Fitting a minibinder to a charged and greasy surface

How does a small protein cover exposed nonpolar side chains while also satisfying the charges beside them? That is the problem posed by UPF0102 protein KC933_25315 from Myxococcia, where a helix runs from a basic end to a hydrophobic one, next to a loop with exposed backbone. Every structure and binding outcome here is a computational estimate, and none has been measured.

Our target has this sequence: MPSPTQTFGYAQEMVAEDHLIRAGYHIIERNWRAAGAEIDRVAWDGEILCFVEVRARSRRDYGRPEETVGRAKQRHVVRAATAFLMAFAPGALPMVRFDVVSVQPTPDGEWAVSLFKDAFDAGH

We start from this 68-residue binder: PPSEEKIKEVEEIQKEAREEFLQFVDDLYKENGLDGDDGDNEELDNFVYHLQIAVYIFLFILMPILLQ

Structure prediction before any mutation:
């Protein structure tokens, strides 16, 4: 049986994934691990290959997505994404994008979900 | 024009090199205690990113040309 922390994290990821699917994304990988890092979701948004980070927010944390995904975490995601491209056998060299999904609890016990496309890029 | 045999040979070399490189990066971060949420070494991250790009270019762009 998963721990309470793992159960809470899985619920947030499932809520985020459902939002992505309803927004037209095609999920192709979940919790992809490589190069000492992890990507929560890998998905197609049309012809754009998206690497998605799911962030849990309290109701009081209204910071912009790029401000809450720190530079070290951005580098981790980029490193894992680059490894994904290598493993994927990349004859096509798709357009890539890094997205963030923010999942916040509401006072009535529901979830508020926001999708931020192109929240950060591969470098400085 | 390359034969089917040559194409398969190149693909096998690419696969082996790719797997070795990916394992090398995994081990590098593990050996330095940098795998996980609190790993933070910008210089290593930048070096590895550029190395990843260089290996990608070599395996998927340069090597097919050189092995024609």
């Amino acid at each position: 049986m998963p721990s309470p922390t793992q159960t809470f994290g899985y619920a947030q990821e499932m809520v985020a994934e459902d939002h992505l699917i309803r927004a037209g994304y095609h999920i192709i990988e979940r919790n992809w691990r490589a190069a000492g890092a992890e990507i929560d979701r890998v998905a197609w948004d049309g012809e754009i290959l998206c690497f998605v980070e799911v962030r849990a927010r309290s109701r009081r944390d209204y910071g912009r997505p790029e401000e809450t995904v720190g530079r070290a975490k951005q580098r981790h995601v980029v490193r894992a994404a680059t490894a994904f491209l290598m493993a994927f056998a990349p004859g096509a060299l798709p357009m890539v994008r890094f997205d963030v999904v923010s999942v916040q609890p509401t006072p009535d016990g529901e979830w508020a979900v926001s999708l931020f496309k192109d929240a950060f890029d591969a470098g400085h | 024009p390359p034969s089917e045999e040559k194409i398969k040979e190149v693909e096998e070399i690419q696969k082996e090199a790719r797997e070795e490189f990916l394992q090398f990066v995994d081990d590098l971060y593990k050996e330095n205690g940098l795998d996980g949420d609190d790993g933070d070494n910008e210089e290593l991250d930048n070096f590895v990113y550029h190395l990843q790009i260089a290996v990608y270019i070599f395996l998927f762009i340069l090597m097919p040309i050189l092995l024609q």

The binder presents two helices and an acidic connecting loop. They face the target's basic R75 and R79, its nonpolar M86, and its loop at A35 and G36. We compare each mutant with the parent, meaning the best design so far.

We begin in the binder's second helix with Y49→F, and binding is expected to stay about level with the parent. Both rings rest against the target's V78, so the hydroxyl appears to add little. We keep the parent.

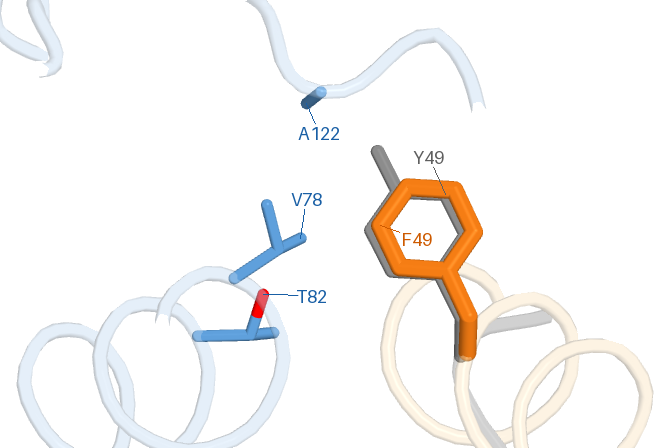
Y49→F near target V78, T82 and A122, with the old side chain gray, the new one orange and target residues blue. The close-ups each come from a single predicted structure, whose polar contacts are dashed; the discussion ignores those that don't recur across predictions.

The next mutant combines F21→M in the first helix with E42→Q and D45→E in the second. The predicted verdict is greatly reduced binding. In the parent, F21 touches the target's M86, E42 lies against R75, and D45 forms salt bridges with R75 and R79. The mutant has no reliable modelled placement, and we cannot single out a cause.

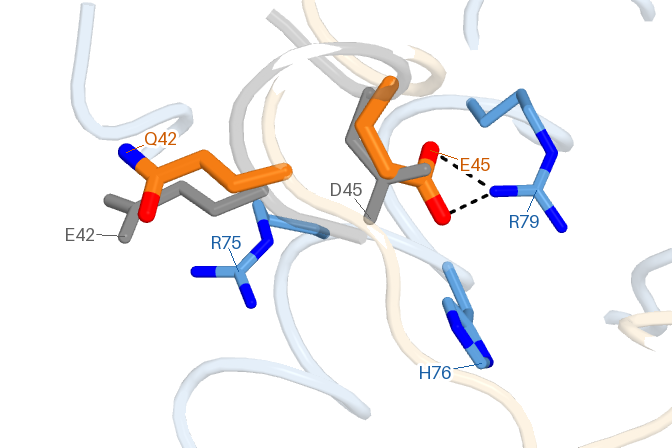
D45→E and E42→Q near target R75, H76 and R79.

After D35→S in the binder's loop, predicted binding is weaker. Aspartate sits against the target's G36, which the smaller serine only grazes, and binder D26 moves its hydrogen bond from the backbone of A35 to G36. The loop may need aspartate's reach or charge beside this basic surface.

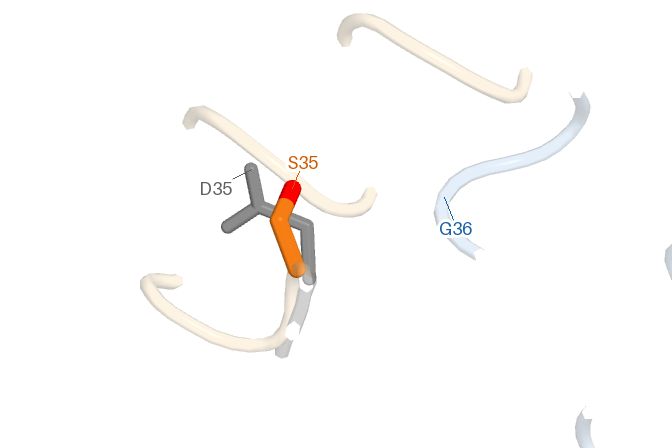
D35→S beside target G36.

Judged against the parent, R18→Q, F21→L and V25→A together confer much weaker predicted binding. These first-helix positions originally cover the target's M86, through R18 and F21, and A35, through V25. All the replacements are smaller, so lost packing is plausible, but the modelled complex is too uncertain to show it.

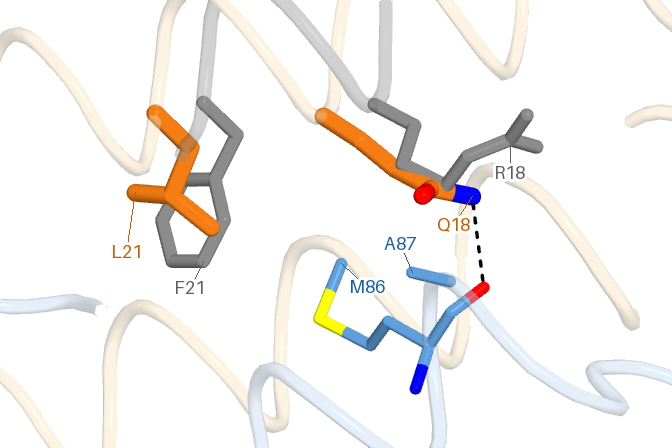
R18→Q and F21→L near target M86 and A87.

With R18→V, Q52→V and Y56→I, we expect binding to fall sharply. Besides R18's contact with M86, this alters the second helix, where Q52 hydrogen-bonds to the target's R79 backbone and touches T82, and Y56 covers L85, M86 and L93. Shorter, branched side chains may not reach as far, though no dependable complex emerges to confirm that.

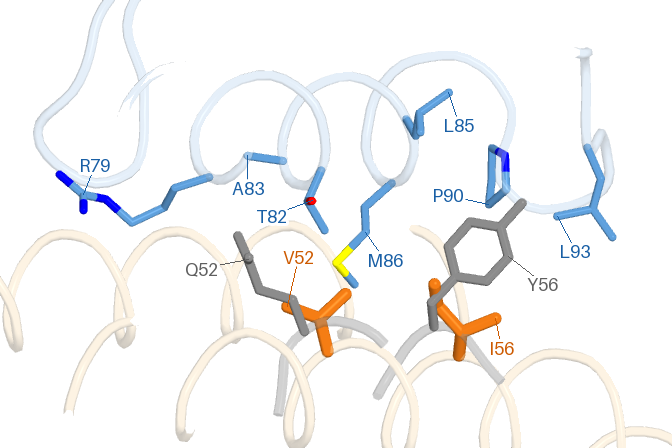
Y56→I and Q52→V, with target R79, T82, M86 and L93 among the surrounding residues.

For R18→Q, V48→I and Q52→N, the computed verdict is much poorer binding. In the parent, second-helix V48 leans on the target's R79, near Q52's backbone hydrogen bond, while R18 meets M86. These look like modest substitutions, yet the model cannot settle on a bound arrangement, and their effects remain entangled.

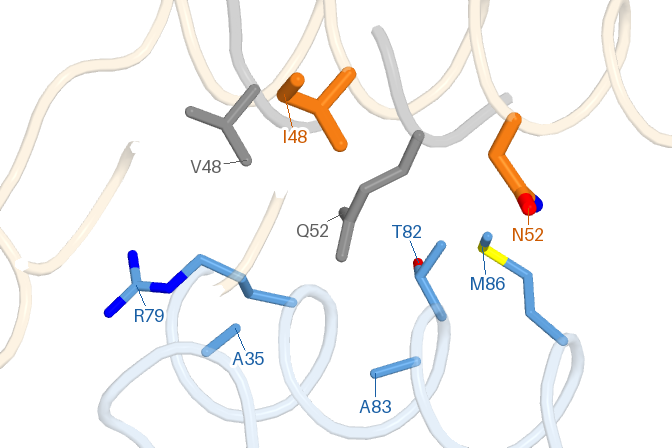
Q52→N and V48→I near target A35, R79, T82, A83 and M86.

Predicted binding after Q52→W alone is far weaker. Glutamine lies against the target's T82 and reaches the backbone of R79. We have no trustworthy placement for the mutant, but a broad, rigid indole may be too bulky for that space.

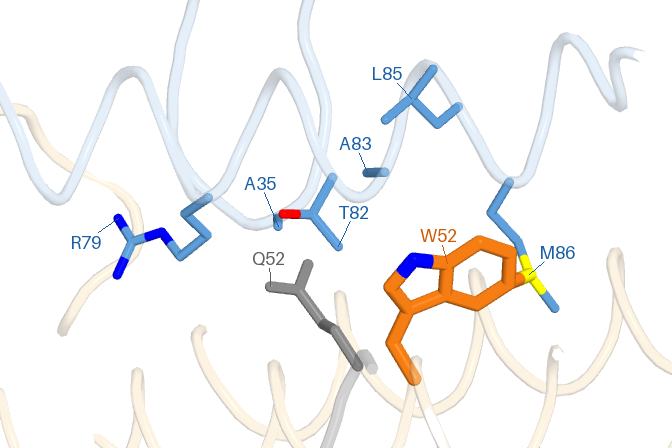
Q52→W facing the target helix around R79, T82 and M86.

Compared with the parent, F21→V, Y29→T and Q52→W give greatly diminished predicted binding. This removes F21's ring from the target's M86, along with the first-helix tyrosine that lies on G36 and R79 and hydrogen-bonds to the latter. The docking is again uncertain. Since Q52→W is so damaging alone, we learn little about its companions.

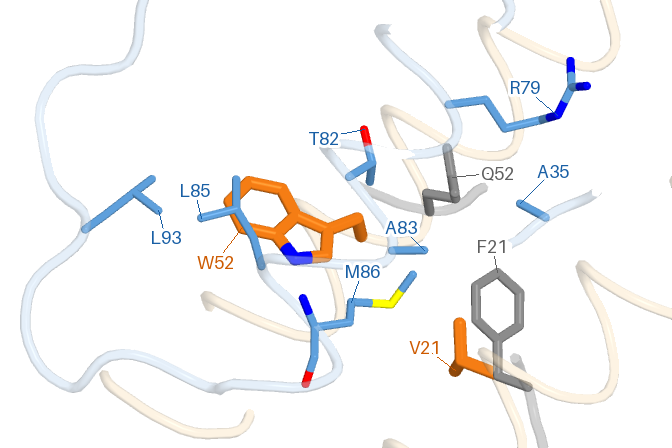
Q52→W and F21→V near target R79, T82, M86 and L93.

Once we make Q52→N by itself, binding is expected to drop steeply. Asparagine keeps the amide but is a methylene shorter, which could leave it short of the target's R79 backbone and T82. With no convincing complex to inspect, we can only infer that length matters.

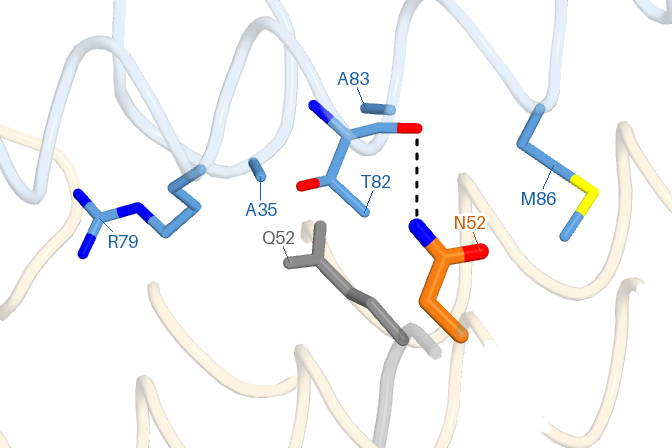
Q52→N near target R79, T82, A83 and M86.

The modelled verdict on Y29→R is a large loss of binding. Tyrosine offers the target's G36 and R79 a flat ring and a hydrogen-bonding partner. Arginine would bring a positive charge toward R79, so repulsion is a reasonable guess, although the mutant's position is unresolved.

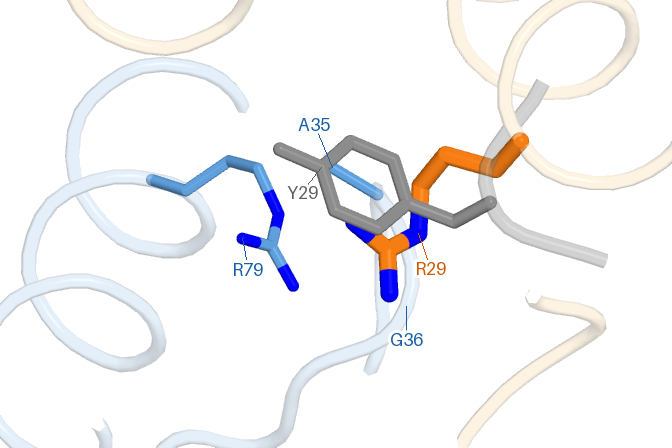
Y29→R near target A35, G36 and R79.

Following D45→Q, predicted binding is much reduced. The parent's carboxylate pairs with both R75 and R79 on the target, and a neutral amide cannot form those salt bridges. No credible complex is found. Glutamine is also longer, so both charge and fit may contribute.

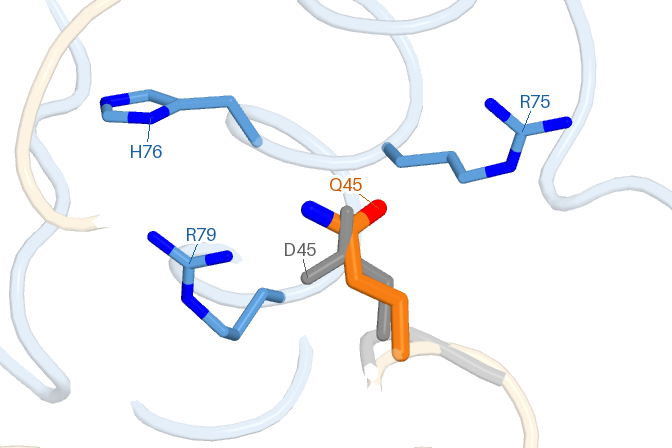
D45→Q near target R75, H76 and R79.

Judged against the parent, F60→Q confers improved predicted binding. Late in the second helix, phenylalanine rests on the target's P90, whereas glutamine merely brushes A89, and binder Y56 also loses touch with L93. These contacts do not explain the gain, though a polar residue may suit this edge of the interface. This mutant becomes the parent.

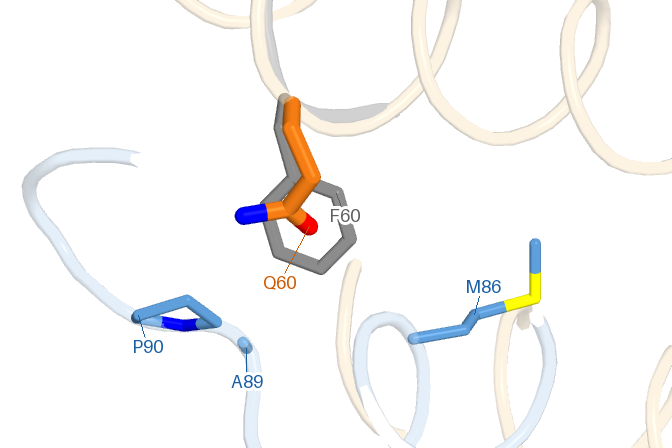
F60→Q near target M86, A89 and P90.

With I53→M in the second helix, binding is expected to decrease. Methionine packs against the target's T82, which isoleucine hardly reaches. But binder Y29 picks up contact with A35 and loses its hydrogen bond to R79, so the local gain may cost more elsewhere. We retain I53.

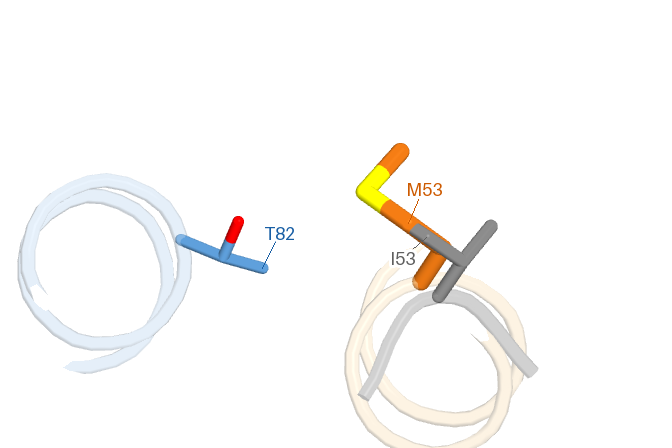
I53→M beside target T82.

The predicted verdict on Q52→M is stronger binding. Methionine gives up glutamine's hydrogen bond to the R79 backbone, but keeps T82 and extends onto the target's A83 and M86, while binder V48 leaves R79. Recalling asparagine and tryptophan, we can infer that this space favors a long, slender, flexible side chain, preferably nonpolar. We carry M52 forward alongside Q60.

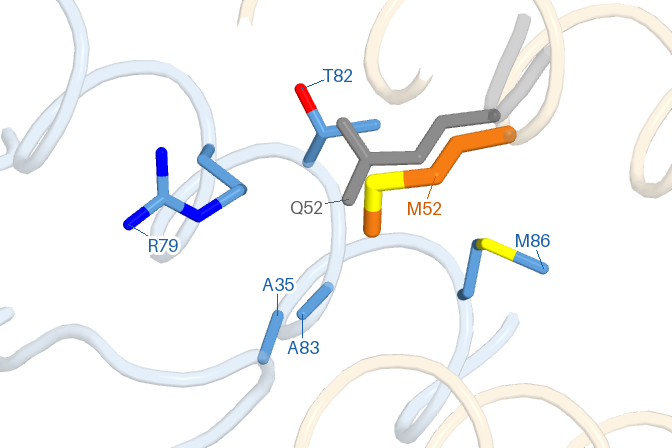
Q52→M near target R79, T82, A83 and M86.

After D26→Y, Y29→W and D35→E, predicted binding is far poorer. In the current parent, first-helix D26 hydrogen-bonds to the target's G36 backbone, Y29 engages G36 and R79, and D35 touches G36 while holding R33 by a salt bridge and a backbone hydrogen bond. Enlarging all three may crowd the target's loop, but the mutant cannot be placed with confidence.

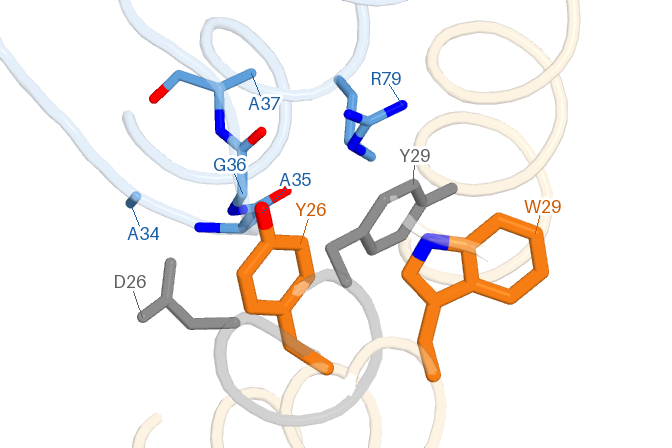
D26→Y and Y29→W, overlaid on the parent's pose, near target A34 through A37 and R79.

Relative to the parent, F21→Y gives much weaker predicted binding. The ring still meets the target's M86, but binder Y29 shifts from G36 to A35 and loses its hydrogen bond to R79, while D26 switches to the A35 backbone. Perhaps the added hydroxyl fits poorly in nonpolar surroundings and nudges the first helix out of place.

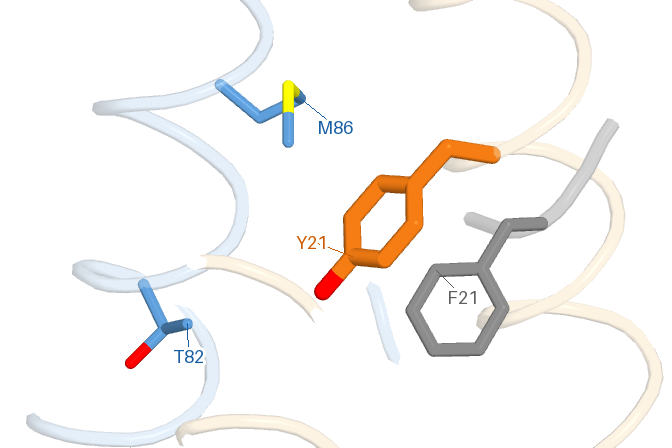
F21→Y near target T82 and M86.

Once D45→E is taken alone, we expect binding to decline. Glutamate keeps the salt bridge to the target's R79, but binder E42 takes over the one to R75. Binder M52 also loses M86, and Y29 loses G36. Charge alone is evidently insufficient, and aspartate's shorter reach seems to seat the binder better.

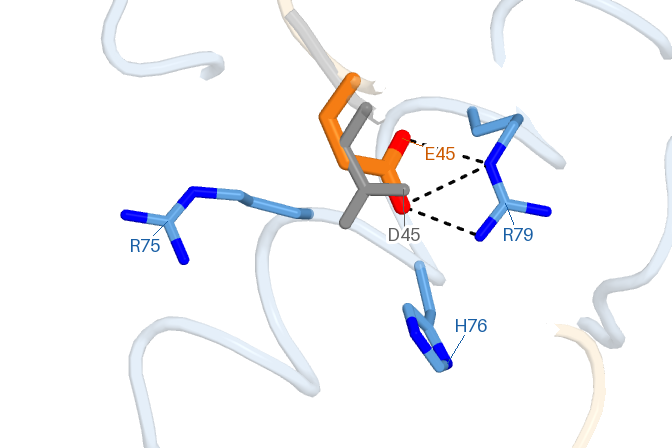
D45→E near target R75, H76 and R79.

For R18→V, V25→L and N32→L, all in the first helix, the computed verdict is improved binding. Valine stays against the target's M86 without arginine's hydrogen bond to its backbone, L25 keeps the contact with A35, and position 32 has no consistent target contact before or after. Binder M52 gains R79, while L22 loses M86 and A87. Better nonpolar fit or a steadier helix could be responsible, but we cannot credit any single mutation. We keep all three.

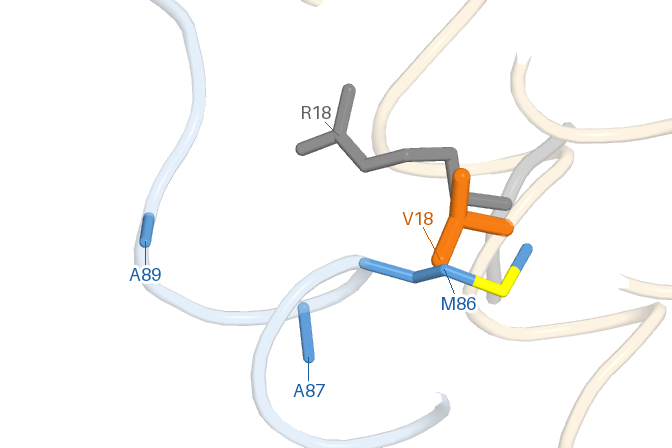
R18→V near target M86, A87 and A89.

The best design overall therefore carries R18→V, V25→L, N32→L, Q52→M and F60→Q. Its interface is modelled with confidence, and it is predicted to bind far better than the starting binder.

Its sequence is: PPSEEKIKEVEEIQKEAVEEFLQFLDDLYKELGLDGDDGDNEELDNFVYHLMIAVYIFLQILMPILLQ

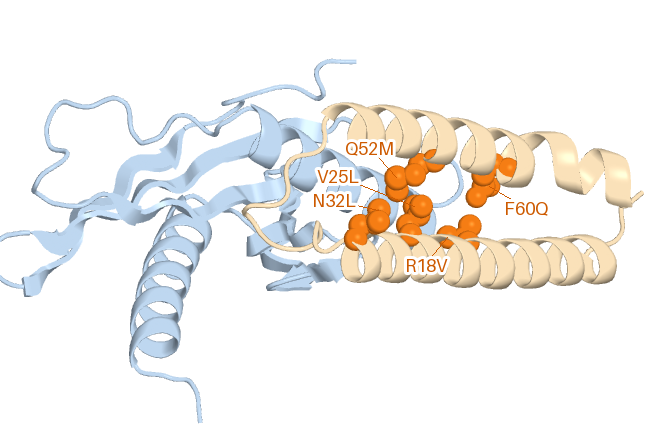
The final complex, with the target pale blue, the binder pale orange and side chains that differ from the start as orange spheres.

So what does this target want? The predictions favor nonpolar cover around its M86, supplied by binder V18, F21, M52, V55 and Y56, with L22 on A83 and L25 on A35. Position 52 does best with flexible methionine, and position 21 with phenylalanine rather than tyrosine. At the margins, position 60 prefers glutamine to phenylalanine, and position 49 accepts tyrosine or phenylalanine.

At the basic end, the predictions favor well-placed carboxylates: binder D45 between the target's R75 and R79, and D35 by R33, with D37 and D40 pairing with K73 and R75 in the final model. Binder Y29 supplies a ring and a hydrogen bond to R79, and D26 engages the G36 backbone.

They argue against lengthening or neutralizing D45, shrinking D35 to serine, putting arginine at 29, or making position 52 short or bulky. They also caution against extra packing, as with methionine at 53, when it comes at the expense of Y29's hydrogen bond.